Antibody substitutions against a Bowman-Birk trypsin inhibitor

The binder covers a surface of strands and loops on the Bowman-Birk type major trypsin inhibitor of Setaria italica, where exposed backbone lies among basic and hydrophobic side chains. None of these binders was made or assayed; structures and binding effects alike are predictions.

Target sequence: SGERPWKCCDLQTCTKSIPAFCRCRDLLEQCSDACKECGKVRDSDPPRYICQDVYRGIPAPMCHEHQ

Starting antibody Fv: VH: QVQLVESGGGVVRPGRSLRLSCAASGFTVRFSEMNWVRQAPGKGLEWVAYILGSGDIKYYRDSVKGRFTISRDDSKNTLYLQMNSLRTEDTAVYYCARDTDAKYIGRVAFLAMGVWGLGTTVTVSS VL: DIVMTQSPLSLSVTPGEPASISCRSSQSLVLYYGLNALDWYLQKPGHSPQLLIYLASYRASGVPDRFSGSGSGTEYTLKISRVEAEDVGVYYCMQGLDENITFGQGTKLEIK

Modelled complex:
Amino acid sequence: SGERPWKCCDLQTCTKSIPAFCRCRDLLEQCSDACKECGKVRDSDPPRYICQDVYRGIPAPMCHEHQ
Amino acid sequence: QVQLVESGGGVVRPGRSLRLSCAASGFTVRFSEMNWVRQAPGKGLEWVAYILGSGDIKYYRDSVKGRFTISRDDSKNTLYLQMNSLRTEDTAVYYCARDTDAKYIGRVAFLAMGVWGLGTTVTVSS
Amino acid sequence: DIVMTQSPLSLSVTPGEPASISCRSSQSLVLYYGLNALDWYLQKPGHSPQLLIYLASYRASGVPDRFSGSGSGTEYTLKISRVEAEDVGVYYCMQGLDENITFGQGTKLEIK
């Protein structure tokens, strides 16, 4: 499988399939280099971004639990 | 406020083509998972096609594969179903449907078809 | 394809009485985290389908709590604790576990 554009995600939405197709809706200060479609959140101050990629595979872990 | 409106249905003879449109408002089609689902007169629901937003990932039921094409036009925020080589068994009401965010269950929200259009009728007859 | 089989295909219920609809899949619908990839839809007469239950047991927004879903693996049940006139229509179960989405045949619910 391809590398996820996010290592973790707190606000993840996925299809009910195996493998899943997932998006990460976390608001970011900056999209990672692995993100192919970075979208700026309209009217965000300070500027915030969402990686708009769809990832196919196992849903990502939550960011809060990666310690 | 989220709304889907289908159009483009009609009466055609077998072998002809139609293009269905599904105009969306209140969300962006490019970043959504969208479906076409049909219902023949007096029959149950039948899934037809599915498109994932980014990357143009598309899936079709076997009976329409090679004849139907799901697509979108981002500038018009519209989903399409191009139906070629129509057959009498394609006669149905065609609905477009959007997968919507469900309530988060711990770490993930799993999607379900939460928003449906009103449908557009396609009749294929000699 | 995963075949979805509903029973009964039709039922007639006295208002205020419970109703139960079964859905059986030809393969397990177990998803990530032990969830079950089974949704229920209602199509009221003359209307588009509407989502009732997703992941076997979670009610969609605005769905009354008299609707409940249960089951796992290959066997699932939709229950209505007290049927009301507005519940009339055709109920469908649906799975999308693989890339080939399938619906059950539908169960028509009528008021006796």

Numbering is sequential along each chain. Antibody residues are marked heavy or light; unmarked residues are the target's. Each variant is compared with the template, the best design so far, which changes only where stated.

Problem 1. Heavy Leu52 packs against Phe21, heavy Ala112 grazes Lys16, and light Asp98 has no steady partner. What follows from heavy p.Leu52Ile and p.Ala112Val with light p.Asp98Ser? Solution. Predicted binding is stronger, and this becomes the template. Heavy Ile52 adds Val54 to its contacts, possibly improving hydrophobic coverage, although light Glu99 loses its salt bridge to Arg56.

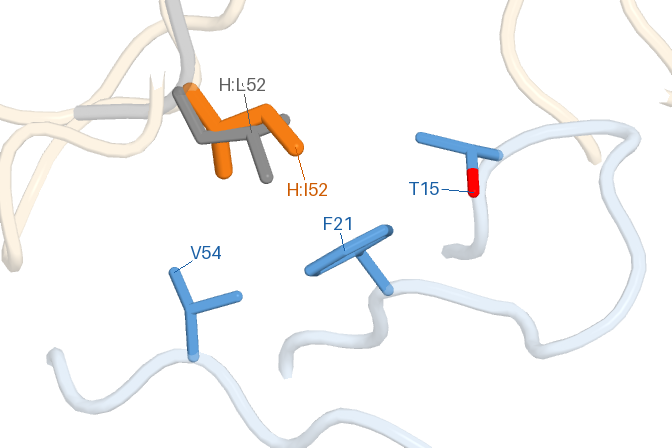
Heavy p.Leu52Ile near Phe21 and Val54, with the old side chain gray, the new orange and target residues blue. These views use one predicted model apiece and draw its polar contacts as dashes; the discussion ignores those that don't recur across predictions.

Problem 2. Light Gly96 skims Lys16 and Ser17, while light Leu97 holds Ile18 through backbone and packing. How do light p.Gly96Trp and p.Leu97Tyr fare? Solution. Computed binding goes down sharply. No reliable pose emerges, so crowding by tryptophan is only a guess.

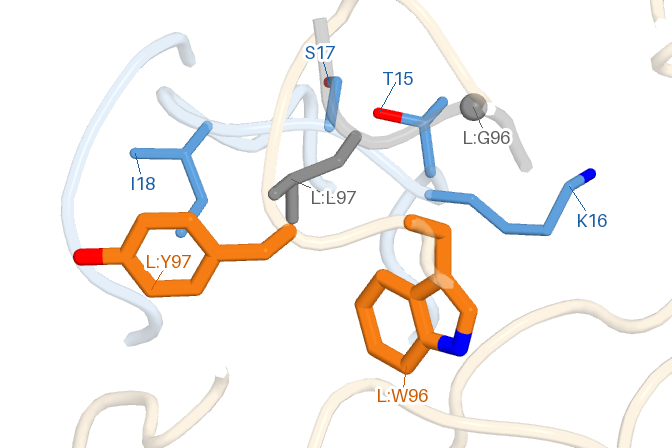
Light p.Gly96Trp and p.Leu97Tyr near Lys16, Ser17 and Ile18.

Problem 3. Heavy Phe31 contacts Arg23 and Gln52, heavy Arg107 meets Met62, and heavy Val112 grazes Lys16. What about heavy p.Phe31Asp, p.Arg107Gly and p.Val112Gln, plus light p.Leu97Tyr beside Ile18? Solution. Predicted binding is essentially unchanged. Light Tyr97 retains Ile18. New hydrogen bonds to Arg25, Gln12 and Lys16 may offset lost salt bridges to Glu37 and Arg25.

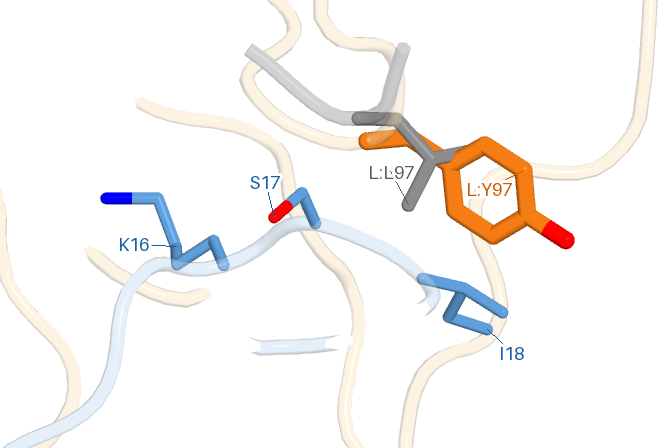
Light p.Leu97Tyr near Ile18.

Problem 4. Heavy p.Phe31Asp, p.Ile52Leu and p.Ser54Gly replace residues that respectively contact Arg23 and Gln52, cover Phe21 and Val54, and brush Glu37. What happens? Solution. The set is predicted to destabilize the complex. Heavy Asp31 pairs with Arg23, perhaps too little to repay lost Val54 and Gln12 packing and the broken Arg25 salt bridge.

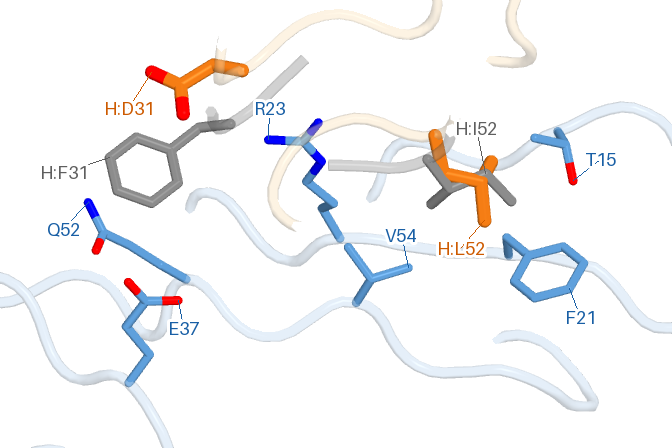
Heavy p.Phe31Asp and p.Ile52Leu near Phe21 and Arg23.

Problem 5. Heavy Ile52 covers Phe21 and Val54, and heavy Asp101 meets Thr13 and Arg25; heavy Ala102 and light Glu99 lack steady partners. What do heavy p.Ile52Leu, p.Asp101Glu and p.Ala102Gly with light p.Glu99His do? Solution. They are expected to enhance affinity, and all enter the template. Light His99 nestles against Ser17, Pro19 and Phe21, hydrogen bonding to Ser17 and the Pro19 backbone. Its polar ring plausibly outweighs the lost Val54 and Arg25 contacts.

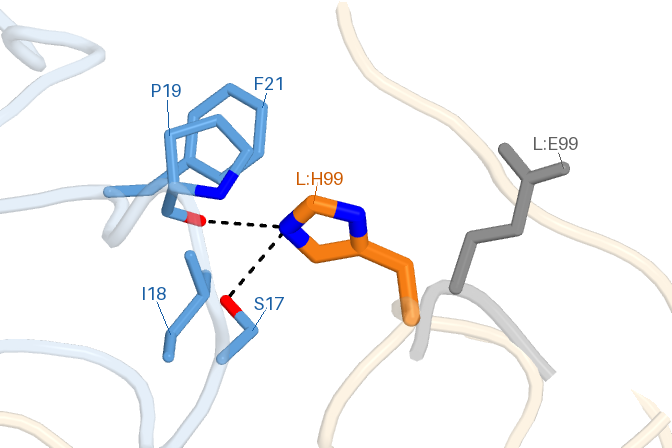
Light p.Glu99His near Ser17, Pro19 and Phe21.

Problem 6. Light Tyr32 touches Ile18, Ala20, Ile58 and Pro59, light Leu55 meets Lys16, and heavy Glu101 meets Thr13. How do light p.Tyr32Val and p.Leu55Tyr with heavy p.Glu101Ser compare? Solution. Predicted binding is weaker. Both light positions disengage, and heavy Ser101 only grazes Thr13. Valine probably lacks the reach to replace tyrosine's packing, and has no hydroxyl for the Ala20 backbone.

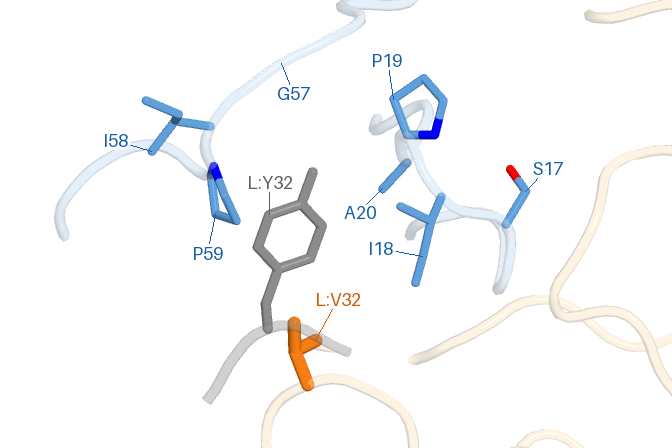
Light p.Tyr32Val near Ile18, Ala20, Ile58 and Pro59.

Problem 7. Heavy Phe31 contacts Arg23, Glu37 and Gln52, and heavy Tyr104 rests on Leu11. What comes of heavy p.Phe31Asp and p.Tyr104Pro? Solution. The pair is predicted to be tolerated, without gain. Heavy Asp31 makes a backbone hydrogen bond to Arg25, and heavy Pro104 loses Leu11, suggesting neither aromatic ring is essential.

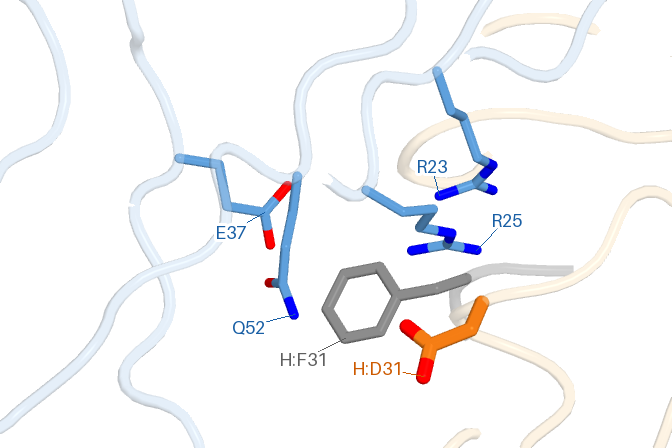
Heavy p.Phe31Asp near Arg23 and Arg25.

Problem 8. Light Val30 and Tyr33 graze Ile18 and Pro59 respectively; light Leu31 meets Lys16 and Ser17, and light His99 meets Ser17, Pro19 and Phe21. What about light p.Val30Asp, p.Leu31Asn, p.Tyr33Phe and p.His99Ile? Solution. Computed binding goes down. Light Asn31 bonds to the Lys16 backbone, light Phe33 gains packing, and light Ile99 touches Thr15 and Phe21. Losing hydrogen bonds to Ser17, Pro19 and Ala20 may cost more.

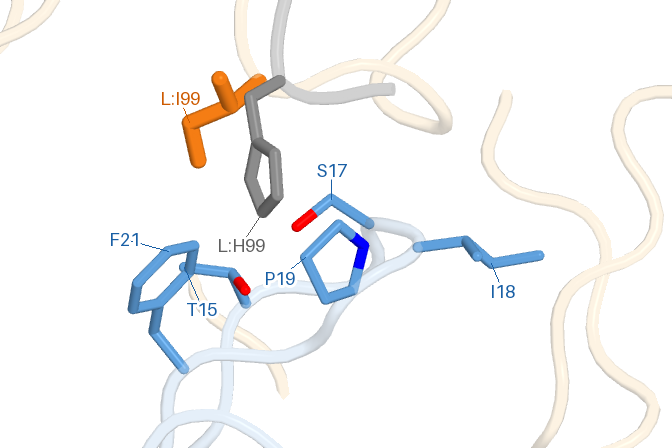
Light p.His99Ile near Ser17, Pro19 and Phe21.

Problem 9. Heavy Leu52 and Ile57 flank Phe21, and light Leu55 touches Lys16. What results from heavy p.Leu52Val and p.Ile57Met with light p.Leu55Tyr? Solution. This is expected to reduce affinity. Phe21 stays covered and Val54 is gained, but light Tyr55 leaves Lys16 and light His99 loses its Pro19 hydrogen bond. Either loss could contribute.

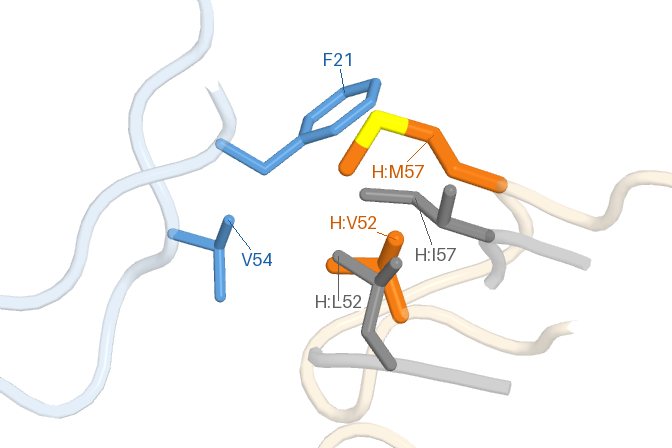
Heavy p.Leu52Val and p.Ile57Met near Phe21 and Val54.

Problem 10. Heavy Gly55 has no steady partner, while light Leu31 meets Lys16 and Ser17. What if heavy p.Gly55Thr and light p.Leu31Gly accompany heavy p.Phe31Asp beside Gln52 and heavy p.Tyr104Pro beside Leu11? Solution. Computed binding stays about level. Heavy Thr55 reaches Val54, perhaps compensating for packing surrendered at the other positions.

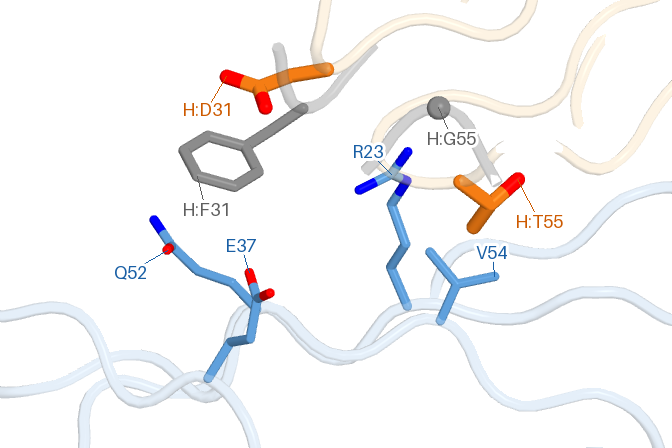
Heavy p.Phe31Asp and p.Gly55Thr near Arg23 and Val54.

Problem 11. Heavy p.Phe31Tyr alters the ring against Glu37 and Gln52; light p.Leu97Asn and p.His99Glu replace partners of Ile18 and Pro19. Does binding shift? Solution. Little change is predicted. Heavy Tyr31 hydrogen bonds to Glu37 and light Glu99 pairs with Arg56, possibly balancing the contacts lost around Ile18 and Pro19.

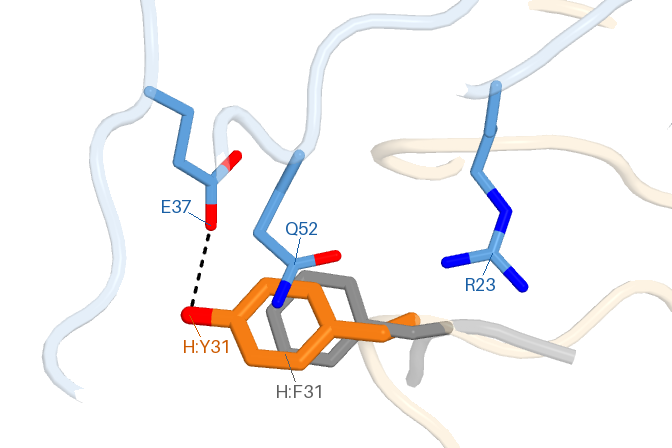
Heavy p.Phe31Tyr near Glu37 and Gln52.

Problem 12. Heavy Val108 lies against Cys14, and heavy Val112 skims Lys16. How do heavy p.Val108Thr and p.Val112Ala fare? Solution. They are predicted to stabilize the complex and join the template. Threonine keeps valine's branched shape while adding a hydrogen bond to Gln12. The smaller alanine may let Lys16 settle against light Ala37 and Asp39, though neither substitution is isolated.

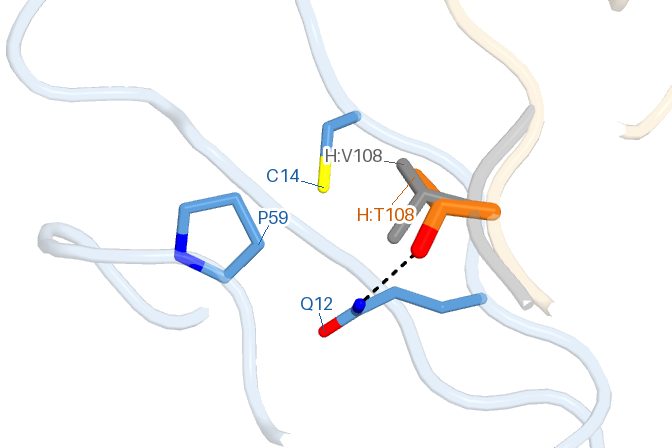
Heavy p.Val108Thr near Gln12 and Cys14.

Problem 13. Heavy Ser32 brushes Arg23, and heavy Ile57 touches Phe21. What do heavy p.Ser32Tyr and p.Ile57Phe bring? Solution. Predicted binding is much the same. Heavy Phe57 extends to Val54 and Arg56, while heavy Tyr32 remains peripheral. The contacts do not explain why extra packing earns nothing.

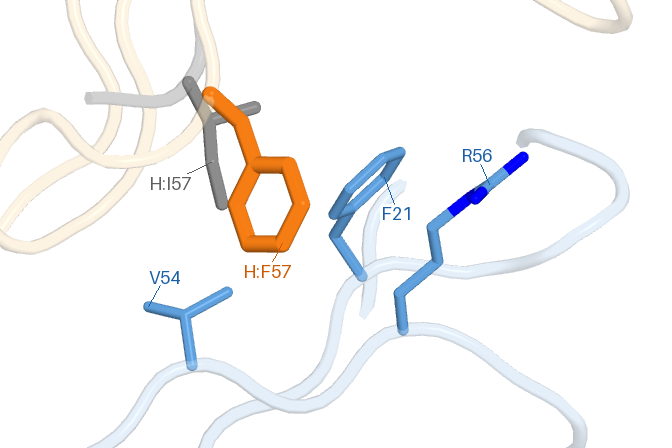
Heavy p.Ile57Phe near Phe21, Val54 and Arg56.

Problem 14. Heavy p.Leu52Ile and p.Thr108Val change partners of Phe21 and Gln12; light p.Leu97Gly and p.His99Asp change those of Ile18 and Pro19. What follows? Solution. The combination is predicted to be damaging. Heavy Ile52 gains Val54 and light Asp99 pairs with Arg56, but lost hydrogen bonds to Gln12, Ile18 and Pro19 may together dominate.

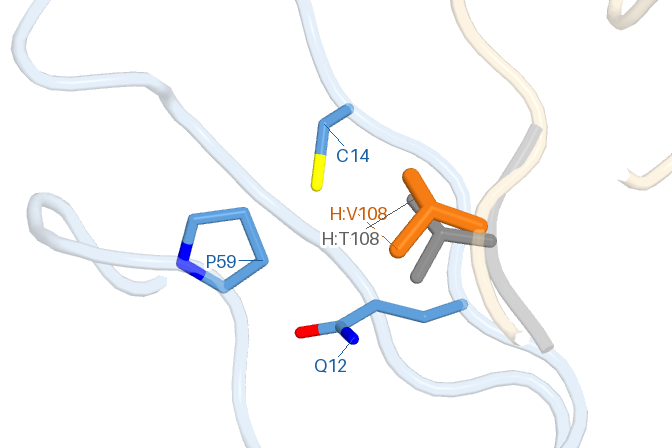
Heavy p.Thr108Val near Gln12 and Cys14.

Problem 15. Heavy Arg30 pairs with Glu37, heavy Phe31 meets Gln52, and heavy Leu111 covers Cys14 and Thr15. What about heavy p.Arg30Tyr, p.Phe31Tyr and p.Leu111Glu, with light p.His99Glu beside Pro19? Solution. Weaker binding is predicted. Both tyrosines form hydrogen bonds and light Glu99 reaches Arg56, but the Glu37 salt bridge disappears. Heavy Glu111 keeps its backbone bonds while shifting its packing to Thr13, and partly burying its charge may be costly.

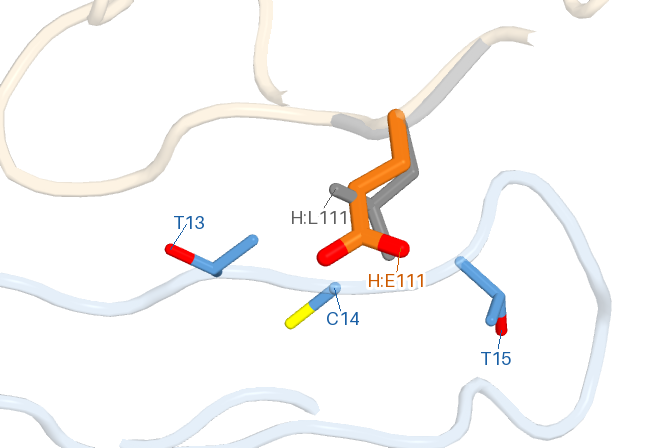
Heavy p.Leu111Glu near Thr13, Cys14 and Thr15.

Problem 16. Heavy Phe31 touches Arg23 and Gln52, heavy Thr108 bonds to Gln12, and heavy Ala112 grazes Lys16. How do heavy p.Phe31Tyr, p.Thr108Val and p.Ala112Ile compare? Solution. Computed binding goes down. Heavy Tyr31 gains Glu37, but the Gln12 hydrogen bond and heavy Arg107's salt bridge to Asp10 vanish. Isoleucine may also crowd the surroundings of Lys16, which loses light Ala37.

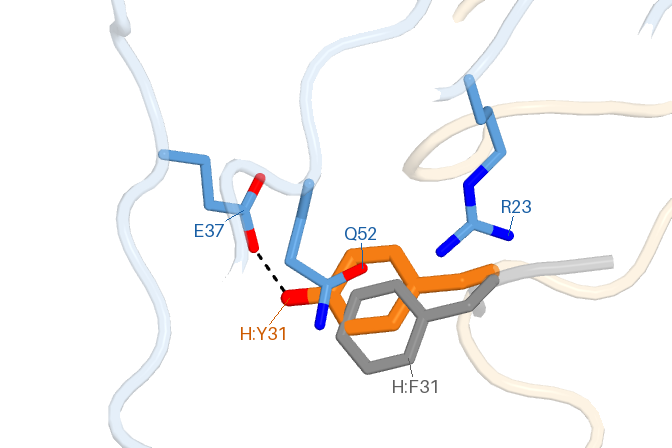
Heavy p.Phe31Tyr near Arg23, Glu37 and Gln52.

Problem 17. Heavy Arg107 engages Asp10, Gln12, Met62 and His64. What if heavy p.Arg107Gly joins heavy p.Phe31Asp, p.Tyr104Pro and p.Thr108Val, which replace partners of Gln52, Leu11 and Gln12? Solution. The set is predicted to be tolerated, with no advantage. Most of those contacts fade, while heavy Asp31 reaches Arg25 and heavy Val108 reaches Pro59. Such small gains do not readily explain the tie.

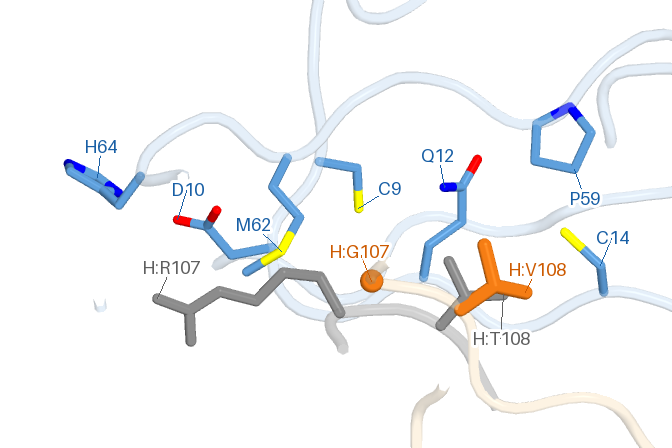
Heavy p.Arg107Gly and p.Thr108Val near Asp10, Gln12 and Met62.

The best design is variant 12, with far stronger predicted binding than the start. It carries heavy p.Asp101Glu, p.Ala102Gly and p.Val108Thr, and light p.Asp98Ser and p.Glu99His.

Final sequence: VH: QVQLVESGGGVVRPGRSLRLSCAASGFTVRFSEMNWVRQAPGKGLEWVAYILGSGDIKYYRDSVKGRFTISRDDSKNTLYLQMNSLRTEDTAVYYCARDTEGKYIGRTAFLAMGVWGLGTTVTVSS VL: DIVMTQSPLSLSVTPGEPASISCRSSQSLVLYYGLNALDWYLQKPGHSPQLLIYLASYRASGVPDRFSGSGSGTEYTLKISRVEAEDVGVYYCMQGLSHNITFGQGTKLEIK

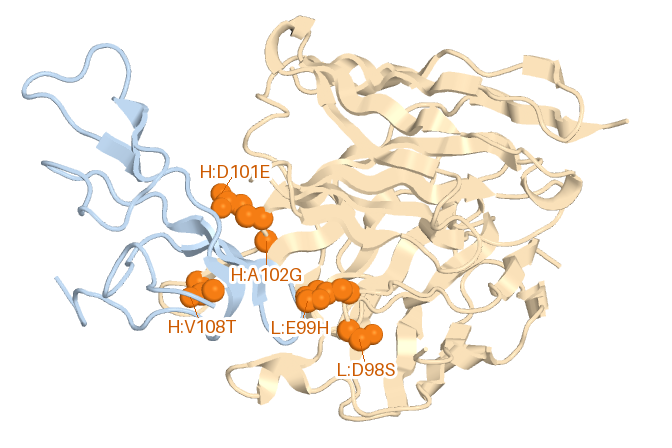
The final complex, with the target pale blue, the binder pale orange and side chains differing from the start as orange spheres.

The predictions favor an interface built on backbone pairing from heavy Ala109 and Leu111 to the strand holding Gln12 and Cys14. Acidic light Asp39 and heavy Glu33 meet Lys16 and Arg23, while hydrophobic heavy residues 52, 57 and 59 surround Phe21. Around this core, the preferred side chains both pack and hydrogen bond: tyrosine at light 32, histidine at light 99 and threonine at heavy 108, alongside a small alanine at heavy 112. Heavy positions 31, 104 and 107 appear more permissive. Changes to avoid, each inferred from combined substitutions, are bulk at light 96, a short side chain at light 32, tyrosine at light 55 and negative charge at heavy 111.